# Reading an interface through its mutations: a minibinder against AllR

The target is the HTH-type transcriptional repressor AllR from Alteromonadales.

Target sequence: MTNPLKRIQSVERAFSLLEAIAQLGGSARLNQLVEYCELNKTTAHGLLNTLVNLGYAERSETHYTLGARLTTLSEPINFQHQQIRVRFQSI

Starting binder sequence: SEELEKKIEKLIEAVKEALDEMPEDDPDREQIEALLEIVEEVKEGPSLKTLIKLSLAADIIMESNADYEQIIPIKDAAEKLIPAMKEELKEQSS

Structure prediction before any mutation:
């Protein structure tokens, strides 16, 4: 059975993974994200799969980068990809 | 702003109505209730962080509950709240 607490925690953990990608220079390996976010590897991998499927992250070989869904969310604010990364880093 | 607060109230109302129509033992109730926590953050001020969190939470709910008619009002309210948050952020940056 799906644990409801896991789903609530999943949103916060998924957001933390996106922050971690940005903080690590816009590209990160799974093990870097696991270490940075202090998640177990299975949990991080599952959340990253969800983020990739939704378009919040992209997977290229062994790296994860920020996905086009984030660009779409920021577009009406008139920011470019560089501005999205700057805002994450200044948080 | 008045427009943002109206959209927030619509989302809260949609969440409450959906919960009223869901079985009390439905395991998905808590993820829908999590939207209320994010809405409290939005009330304190829209930001890129709260926009991303709201969008992410709504996307996860839609992916998990695509077949449930009771989530349609949540989808509609979230789709209206997100643009209102973007407009508030646009005005703050001008």
């Amino acid at each position: 059975m799906t644990n409801p607490l896991k789903r609530i925690q999943s949103v916060e953990r998924a957001f933390s993974l996106l922050e971690a990608i940005a903080q690590l220079g816009g590209s990160a390996r799974l093990n870097q994200l696991v270490e940075y976010c202090e998640l177990n590897k299975t949990t991080a991998h599952g959340l990253l799969n969800t983020l990739v499927n939704l378009g919040y992250a992209e997977r290229s070989e062994t790296h994860y980068t920020l996905g086009a869904r984030l660009t779409t969310l920021s577009e009406p604010i008139n920011f470019q990809h560089q501005q999205i990364r700057v805002r994450f880093q200044s948080i | 702003s008045e427009e943002l607060e109206k959209k927030i109230e619509k989302l809260i109302e949609a969440v409450k109505e959906a919960l009223d129509e869901m079985p009390e033992d439905d395991p998905d109730r808590e993820q829908i209730e999590a939207l209320l926590e994010i809405v409290e953050e939005v009330k304190e001020g829209p930001s890129l962080k709260t926009l991303i969190k709201l969008s992410l939470a709504a996307d996860i709910i839609m992916e998990s509950n695509a077949d449930y008619e009771q989530i349609i009002p949540i989808k509609d309210a979230a789709e209206k709240l997100i643009p209102a948050m973007k407009e508030e952020l646009k005005e703050q940056s001008s």

Every structure here, and every verdict on binding, is computed; nothing has been measured in a laboratory.

## 1. Q31L + K53F

With the starting design as the reference, what happens when Q31 on binder helix 2 becomes leucine and K53 on helix 3 becomes phenylalanine?

The candidate is a far poorer predicted binder, so the reference stays. K53 forms a salt bridge with the target's E12 and rests against its F15. F53 keeps hydrophobic contact with F15 and adds V11, but it cannot pair with E12's charge, which probably contributes to the loss. L31 makes only marginal contact with V11, and the whole pose shifts.

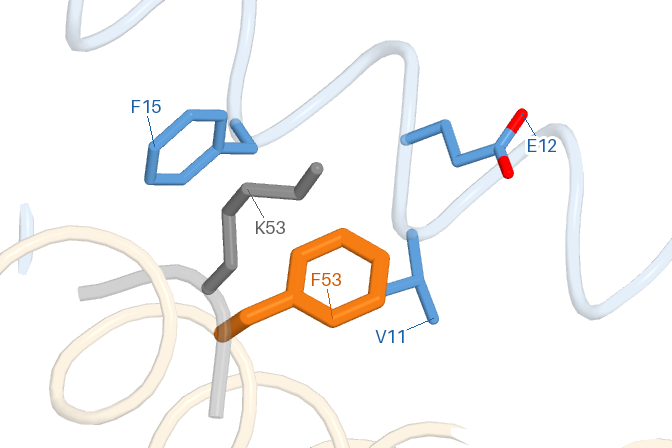
K53F beside target residues V11, E12 and F15, with the old side chain in gray, the new one in orange and the target in blue. Throughout, dashed lines are the polar contacts of just the one model drawn; the discussion ignores those that don't recur across predictions.

## 2. E30D + A57K + I82V + K86L

How does the starting design respond to E30D on helix 2, A57K on helix 3, and I82V and K86L on helix 4?

Predicted binding is greatly reduced, and the reference is kept. The model gives the candidate no dependable placement, so only the old contacts can be read. E30 lies against the target's I8, A57 against V11, and I82 grazes L73. K86 contacts L73 and hydrogen-bonds to the backbone of T72. Leucine's side chain cannot make that bond, a likely cost, though the four mutations cannot be separated.

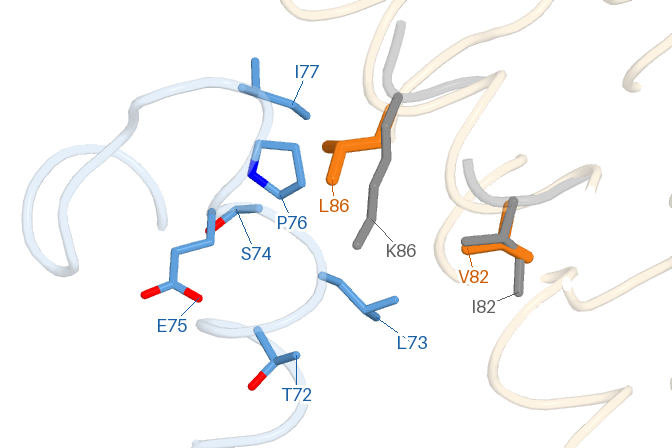
K86L and I82V laid onto the earlier design's pose, near target residues T72, L73, P76 and I77.

## 3. L48K + I52M + L56Y + K86R

Can helix 3 take L48K, I52M and L56Y while helix 4 takes K86R?

This candidate comes out far behind in the prediction, and the starting design remains the reference. L48 has no lasting target contact. I52 sits among the target's F15, L70 and F88, and L56 lies against A14 and Y56. Again the candidate's position is unreliable. Tyrosine is bulkier and more polar than leucine, so it may fit poorly at 56, but no single mutation can be blamed.

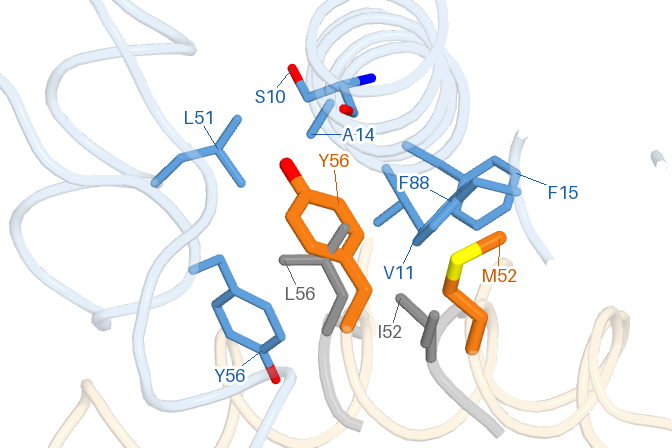
L56Y and I52M laid onto the earlier design's pose, near target residues A14, F15, Y56 and F88.

## 4. E30D + K49R

What if two charges are kept but their side chains change, with E30D on helix 2 and K49R on helix 3?

Predicted binding is essentially unchanged, so the reference is not replaced. R49 keeps K49's contact with the target's F15 and adds a salt bridge to E19. D30 has only slight contact with R7 and I8, where E30 rested against I8. The extra salt bridge brings no visible net gain in this pair.

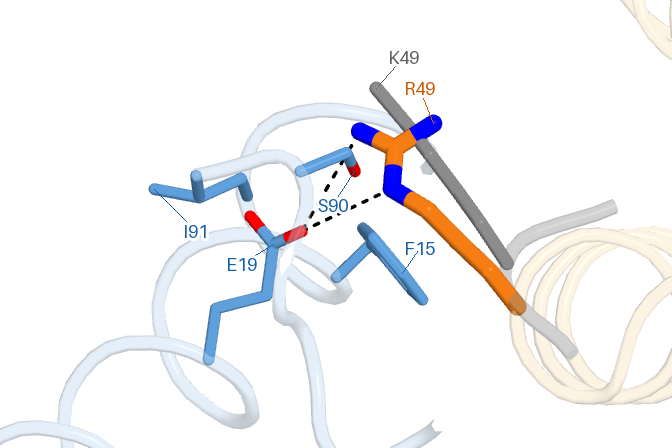
K49R near target residues F15 and E19.

## 5. Q31K + A34G + I60F + S64A

What do Q31K and A34G on helix 2 do together with I60F and S64A on helix 3?

The candidate is a better predicted binder and becomes the new reference, carrying all four mutations forward. I60 only grazes the target's V11 and L54, whereas F60 reaches S10, V11, A14, T50 and L54. That larger hydrophobic contact plausibly helps. S64 loses its hydrogen bond to R7, but as the pose shifts, the binder's E37 gains a salt bridge with R7 and K53 meets V11. The separate shares are unknown.

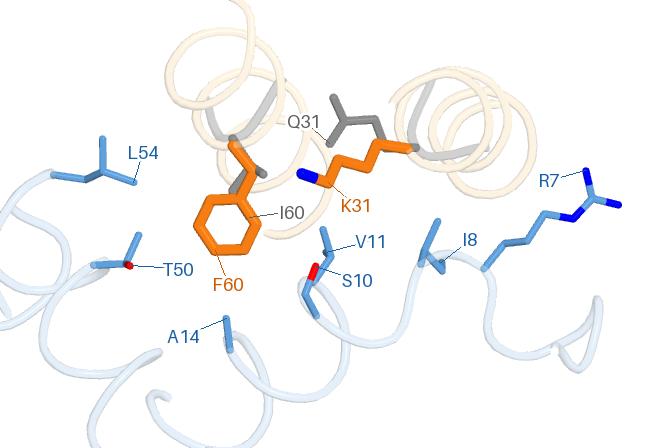
I60F and Q31K near target residues R7, S10, V11, A14 and L54.

## 6. E30K + E37K + E63N + K86S

Starting from the new reference, what follows from E30K and E37K on helix 2, E63N on helix 3 and K86S on helix 4?

The change is computed to be strongly unfavorable, and the reference stands. E37 pairs with the target's R7; a lysine there would set like charges near each other, a probable penalty. K86 hydrogen-bonds to the backbone of T72 and L73 and also touches P76 and I77, a reach that the short serine is unlikely to match. No trustworthy pose shows what replaces these contacts.

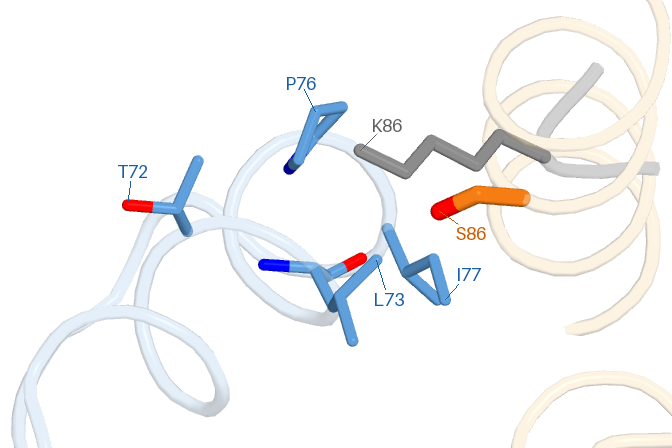
K86S laid onto the earlier design's pose, near target residues T72, L73, P76 and I77.

## 7. L48R + K49Q + L56A + K86N

How does the reference fare with L48R, K49Q and L56A on helix 3, plus K86N on helix 4?

It becomes a far poorer predicted binder, so nothing is carried forward. L56 is surrounded by the target's A14, F15, L18 and Y56, and alanine would leave much of that hydrophobic contact unfilled, a plausible part of the loss. L48 now touches S74, R87 and I91, while K49 meets F15 and I91. The candidate's own contacts cannot be read reliably.

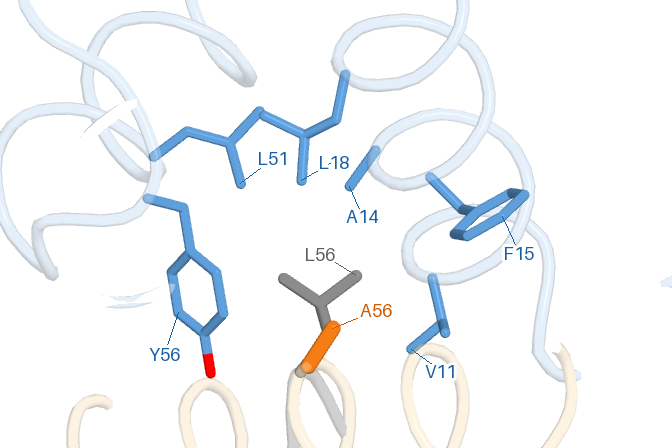
L56A laid onto the earlier design's pose, near target residues A14, F15, L18 and Y56.

## 8. E33Y + L51Y

What happens when tyrosine replaces both E33 on helix 2 and L51 on helix 3?

Predicted binding is reduced, plainly though not drastically, and the reference stays. Y33, like E33, has no steady contact. Y51 looks richer than L51: it lies against the target's L73 and I77 and hydrogen-bonds to L73's backbone. Yet the pose shifts, and S55 loses its side-chain hydrogen bonds to Y56 and R69. The bulkier residue may gain locally at its neighbors' expense.

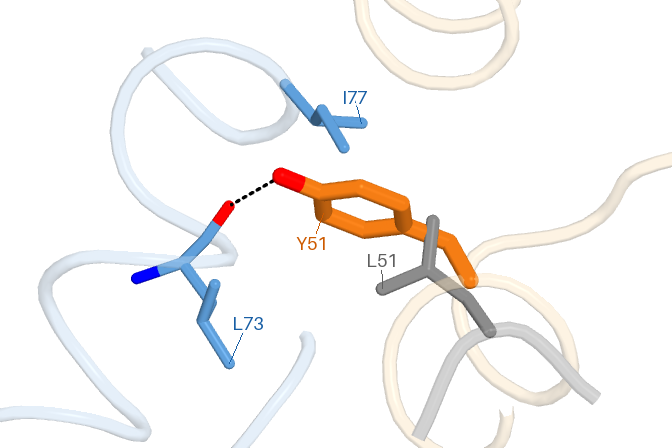
L51Y near target residues L73 and I77.

## 9. L51N + K53I

Within helix 3, can L51 become asparagine and K53 isoleucine?

The candidate falls far behind in the prediction, leaving the reference in place. K53 touches the target's V11 and F15 and pairs with E12. Isoleucine could keep hydrophobic contact but not the charge pairing, which probably matters here. L51 merely grazes L73, so its contribution is harder to judge, and the model offers no reliable placement for the new side chains.

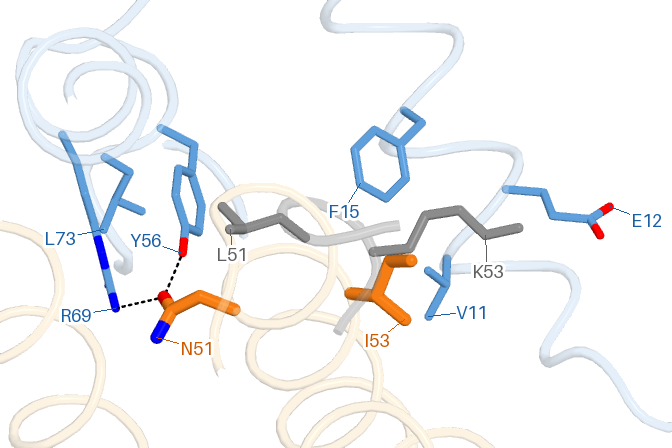
K53I and L51N near target residues V11, E12, F15 and L73.

## 10. K49R + K53F + F60M + K86Q

What is the combined effect of K49R, K53F and F60M on helix 3 with K86Q on helix 4?

Predicted binding is about unchanged, so the reference is retained. R49 adds a salt bridge to the target's E19, while F53 gives up the one with E12. M60 keeps S10, V11 and A14 but loses T50 and L54. Q86 still hydrogen-bonds to L73's backbone and touches P76 and I77. Gains and losses may simply offset one another.

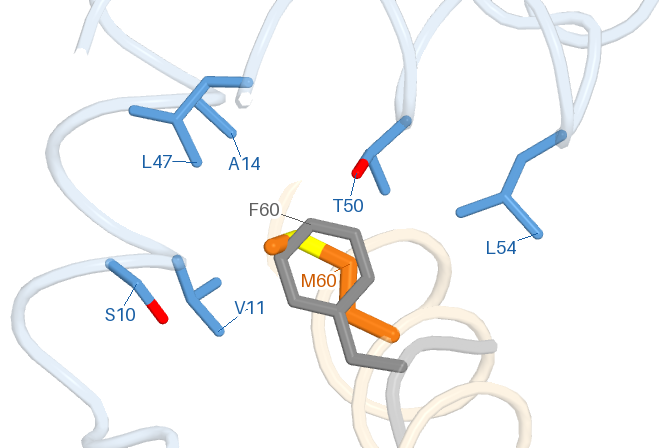
F60M near target residues S10, V11, A14, T50 and L54.

## 11. L48I + L56R + L89R + K90L

How do L48I and L56R on helix 3 combine with L89R and K90L on helix 4?

They are computed to be highly unfavorable together, and the reference is unchanged. L56 occupies the hydrophobic surroundings of the target's A14, F15, L18 and Y56, where arginine's charge is probably unwelcome. L89 rests on I77, and K90 has only light contact with P76 and I77. With no dependable pose, the individual costs stay unresolved.

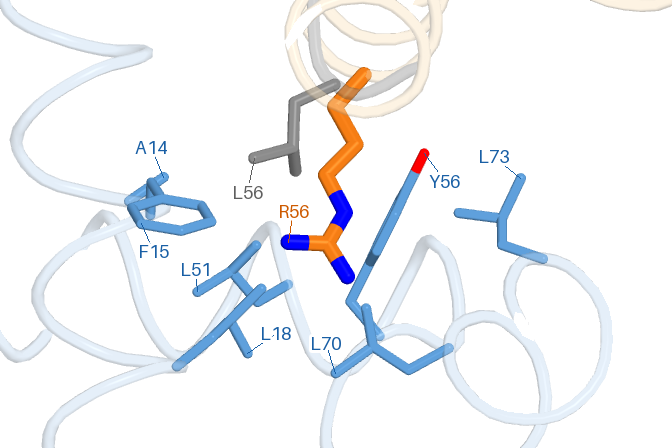
L56R laid onto the earlier design's pose, near target residues A14, F15, L18 and Y56.

## 12. E30R + L51Q

What if E30 on helix 2 becomes arginine and L51 on helix 3 becomes glutamine?

The candidate is a poorer predicted binder by a plain margin, and the reference holds. The contacts explain little: E30 grazes the target's R7 and R30 grazes I8, while residue 51 stays at the edge of L73 either way. S55 even gains contact with Y56. Placing a positive charge in R7's neighborhood may be unhelpful, but that remains a guess.

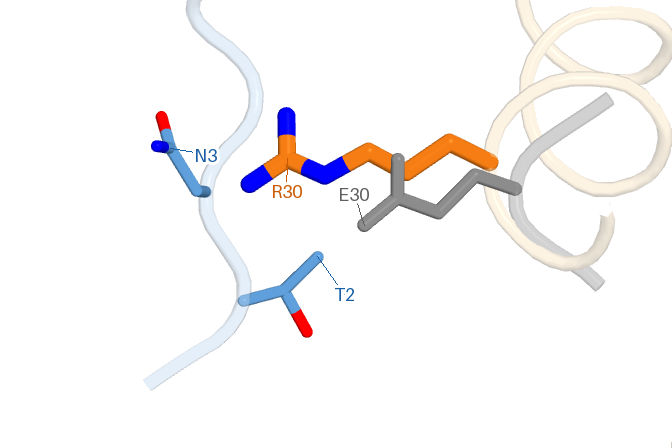
E30R near target residues T2 and N3.

## 13. E37A + F60S

Can the reference do with smaller side chains at E37 on helix 2 and F60 on helix 3?

Predicted binding drops sharply, so both original residues remain. Alanine cannot form E37's salt bridge with the target's R7, and serine is too small and polar to replace F60's broad contact with S10, V11, A14, T50 and L54. Either loss could plausibly hurt; the paired test cannot rank them.

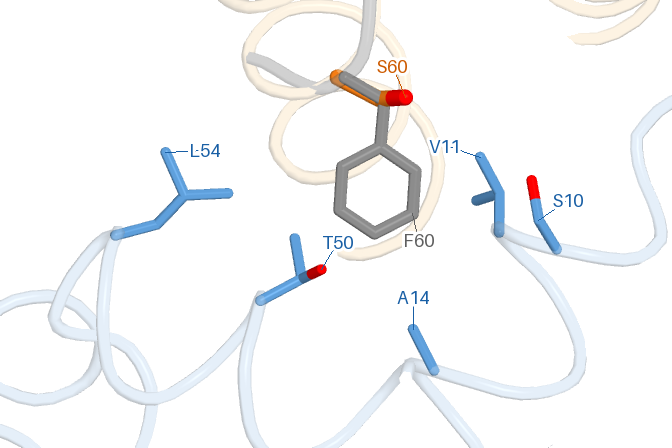
F60S laid onto the earlier design's pose, near target residues S10, V11, A14, T50 and L54.

## 14. F60M + K86Q

What do F60M on helix 3 and K86Q on helix 4 do without other changes?

The candidate comes out far ahead in the prediction and becomes the new reference, with M60 and Q86 carried forward. M60 keeps the target's S10, V11 and A14; Q86 keeps its bond to L73's backbone and its contacts with P76 and I77. Elsewhere, E30 gains hydrogen bonds to S10's side chain and backbone. Candidate 10 had these same mutations plus K49R and K53F, so that added pair appears to cancel the gain.

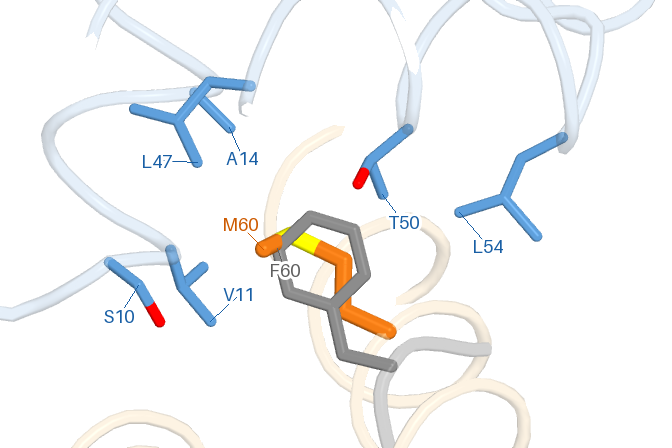
F60M near target residues S10, V11, A14, T50 and L54.

## 15. K31F + D59L

On this newer reference, what follows from K31F on helix 2 and D59L on helix 3?

The candidate is a far poorer predicted binder, and the reference stays. D59 forms a salt bridge with the target's R69, hydrogen-bonds to Y56 and touches L54. Leucine can offer hydrophobic contact but neither polar interaction, a likely reason for the drop. K31 only skims S10 and V11, and the effect of phenylalanine there is not isolated.

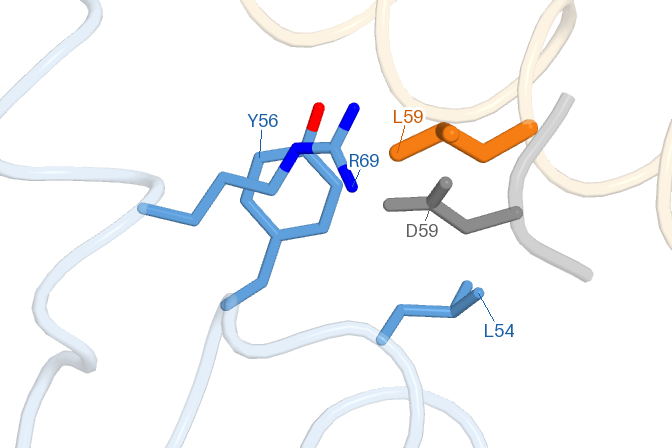
D59L near target residues L54, Y56 and R69.

## 16. E30Y + K49A + Q86V + K90L

How does the reference respond to E30Y on helix 2, K49A on helix 3, and Q86V and K90L on helix 4?

Predicted binding is much reduced, so none is kept. Y30 moves to the target's R7 and loses E30's hydrogen bonds to S10. V86 still touches P76 and I77 but cannot hydrogen-bond to L73's backbone through its side chain. A49 retains contact with F15, and L90 just grazes I77. The missing polar contacts probably contribute, in proportions unknown.

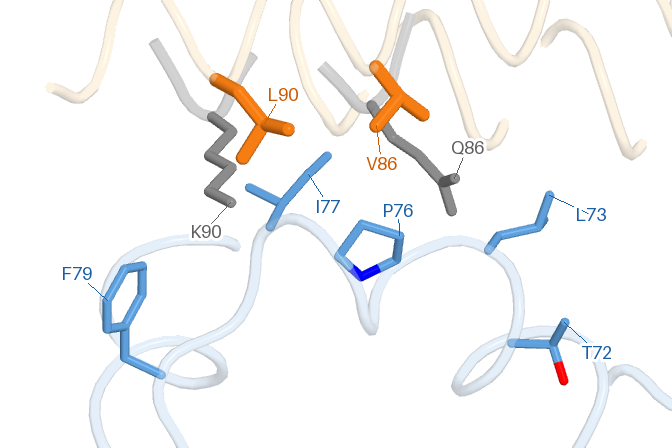
Q86V and K90L near target residues L73, P76 and I77.

## 17. G34H + S55V + L56F + L89Y

What if G34H on helix 2 joins S55V and L56F on helix 3 and L89Y on helix 4?

The result is computed to be far less favorable, and the reference remains. F56 still touches the target's A14, F15, L51 and Y56, so hydrophobic contact alone does not rescue the candidate. V55 loses S55's hydrogen bonds to Y56 and R69, Y89 loses I77, and H34 replaces a backbone hydrogen bond to Q9 with contact at I8. The added bulk may drive the accompanying shift in pose.

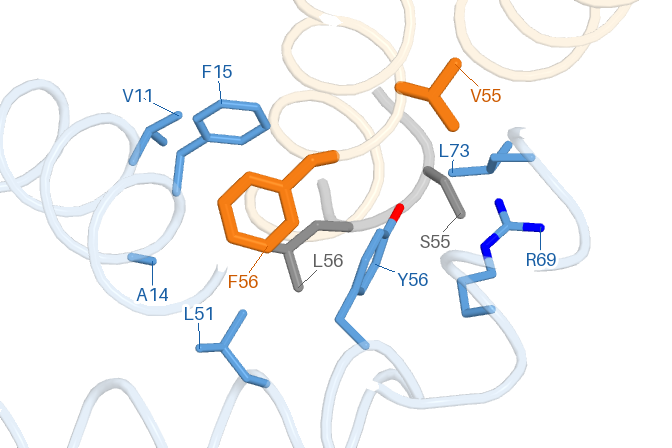
L56F and S55V near target residues A14, F15, Y56, R69 and L73.

## 18. D59E + E63Q

Does helix 3 accept the longer acid in D59E alongside the neutral side chain in E63Q?

The candidate lands far behind in the prediction, so the reference survives. E59 keeps the salt bridge to the target's R69 but loses D59's contact and hydrogen bond with Y56. Charge alone therefore seems insufficient, and the extra length may be at fault. Q63 has only light contact with L54, and E30's bonds to S10 also vanish.

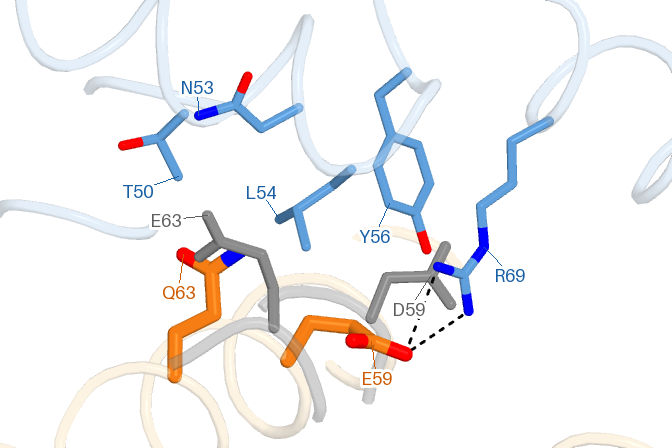
D59E and E63Q near target residues L54, Y56 and R69.

## 19. E30D + S55A

Finally, what do E30D on helix 2 and S55A on helix 3 do to the reference?

Predicted binding is about the same, and the reference is not replaced. D30 keeps both hydrogen bonds to the target's S10. A55 loses the side-chain bonds to Y56 and R69 but keeps its backbone bond to Y56 and its contact with L73. Those side-chain bonds therefore seem dispensable in this pairing.

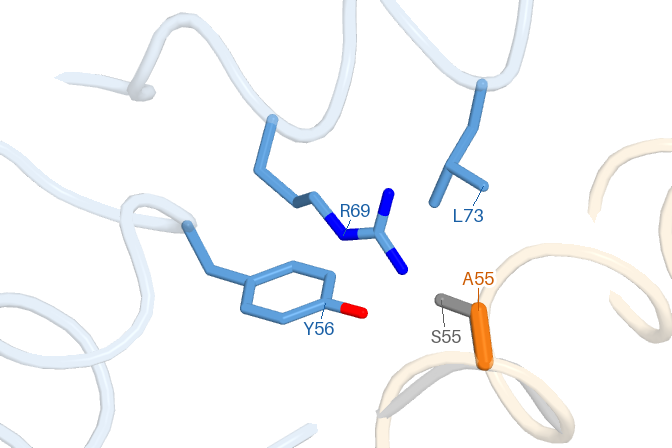
S55A near target residues Y56, R69 and L73.

The best design overall is the candidate from section 14, predicted to bind far better than the starting design. It carries Q31K, A34G, I60M, S64A and K86Q.

Final binder sequence: SEELEKKIEKLIEAVKEALDEMPEDDPDREKIEGLLEIVEEVKEGPSLKTLIKLSLAADMIMEANADYEQIIPIKDAAEKLIPAMQEELKEQSS

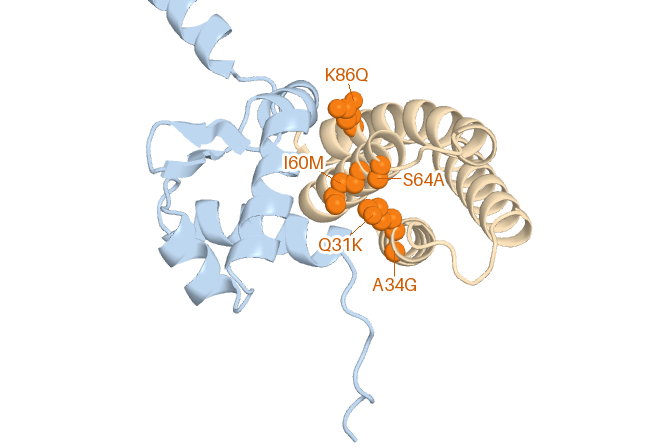
The whole final complex, with the target in pale blue, the binder in pale orange and the side chains that differ from the start as orange spheres.

## What this target wants from a binder

The predictions favor a helix 3 that is hydrophobic at its center and charged at chosen points. Position 56 favors leucine against the target's A14, F15 and Y56; tyrosine, alanine, arginine and phenylalanine all appear in strongly losing groups. Position 60 favors a large, flexible hydrophobic side chain: methionine serves best here, phenylalanine is workable, and serine appears only in a losing pair. At 51, leucine is the safer choice over tyrosine, asparagine or glutamine.

Around this core, D59 suits R69 and Y56, and neither leucine nor glutamate replaces it successfully. K53 suits E12, while phenylalanine and isoleucine look risky. Position 49 tolerates lysine or arginine, and 55 tolerates serine or alanine.

On helix 2, an acid at 37 suits R7, and position 30 appears to accept glutamate or aspartate; lysine, arginine and tyrosine there accompany losses. On helix 4, glutamine at 86 combines a hydrogen bond to L73's backbone with contact at P76 and I77.

The predictions advise against charge in the pocket around L56, loss of the acids facing R7 and R69, and added bulk where neighboring contacts are already settled. Most of these mutations were tested in groups, so each lesson is a lead rather than a proven rule.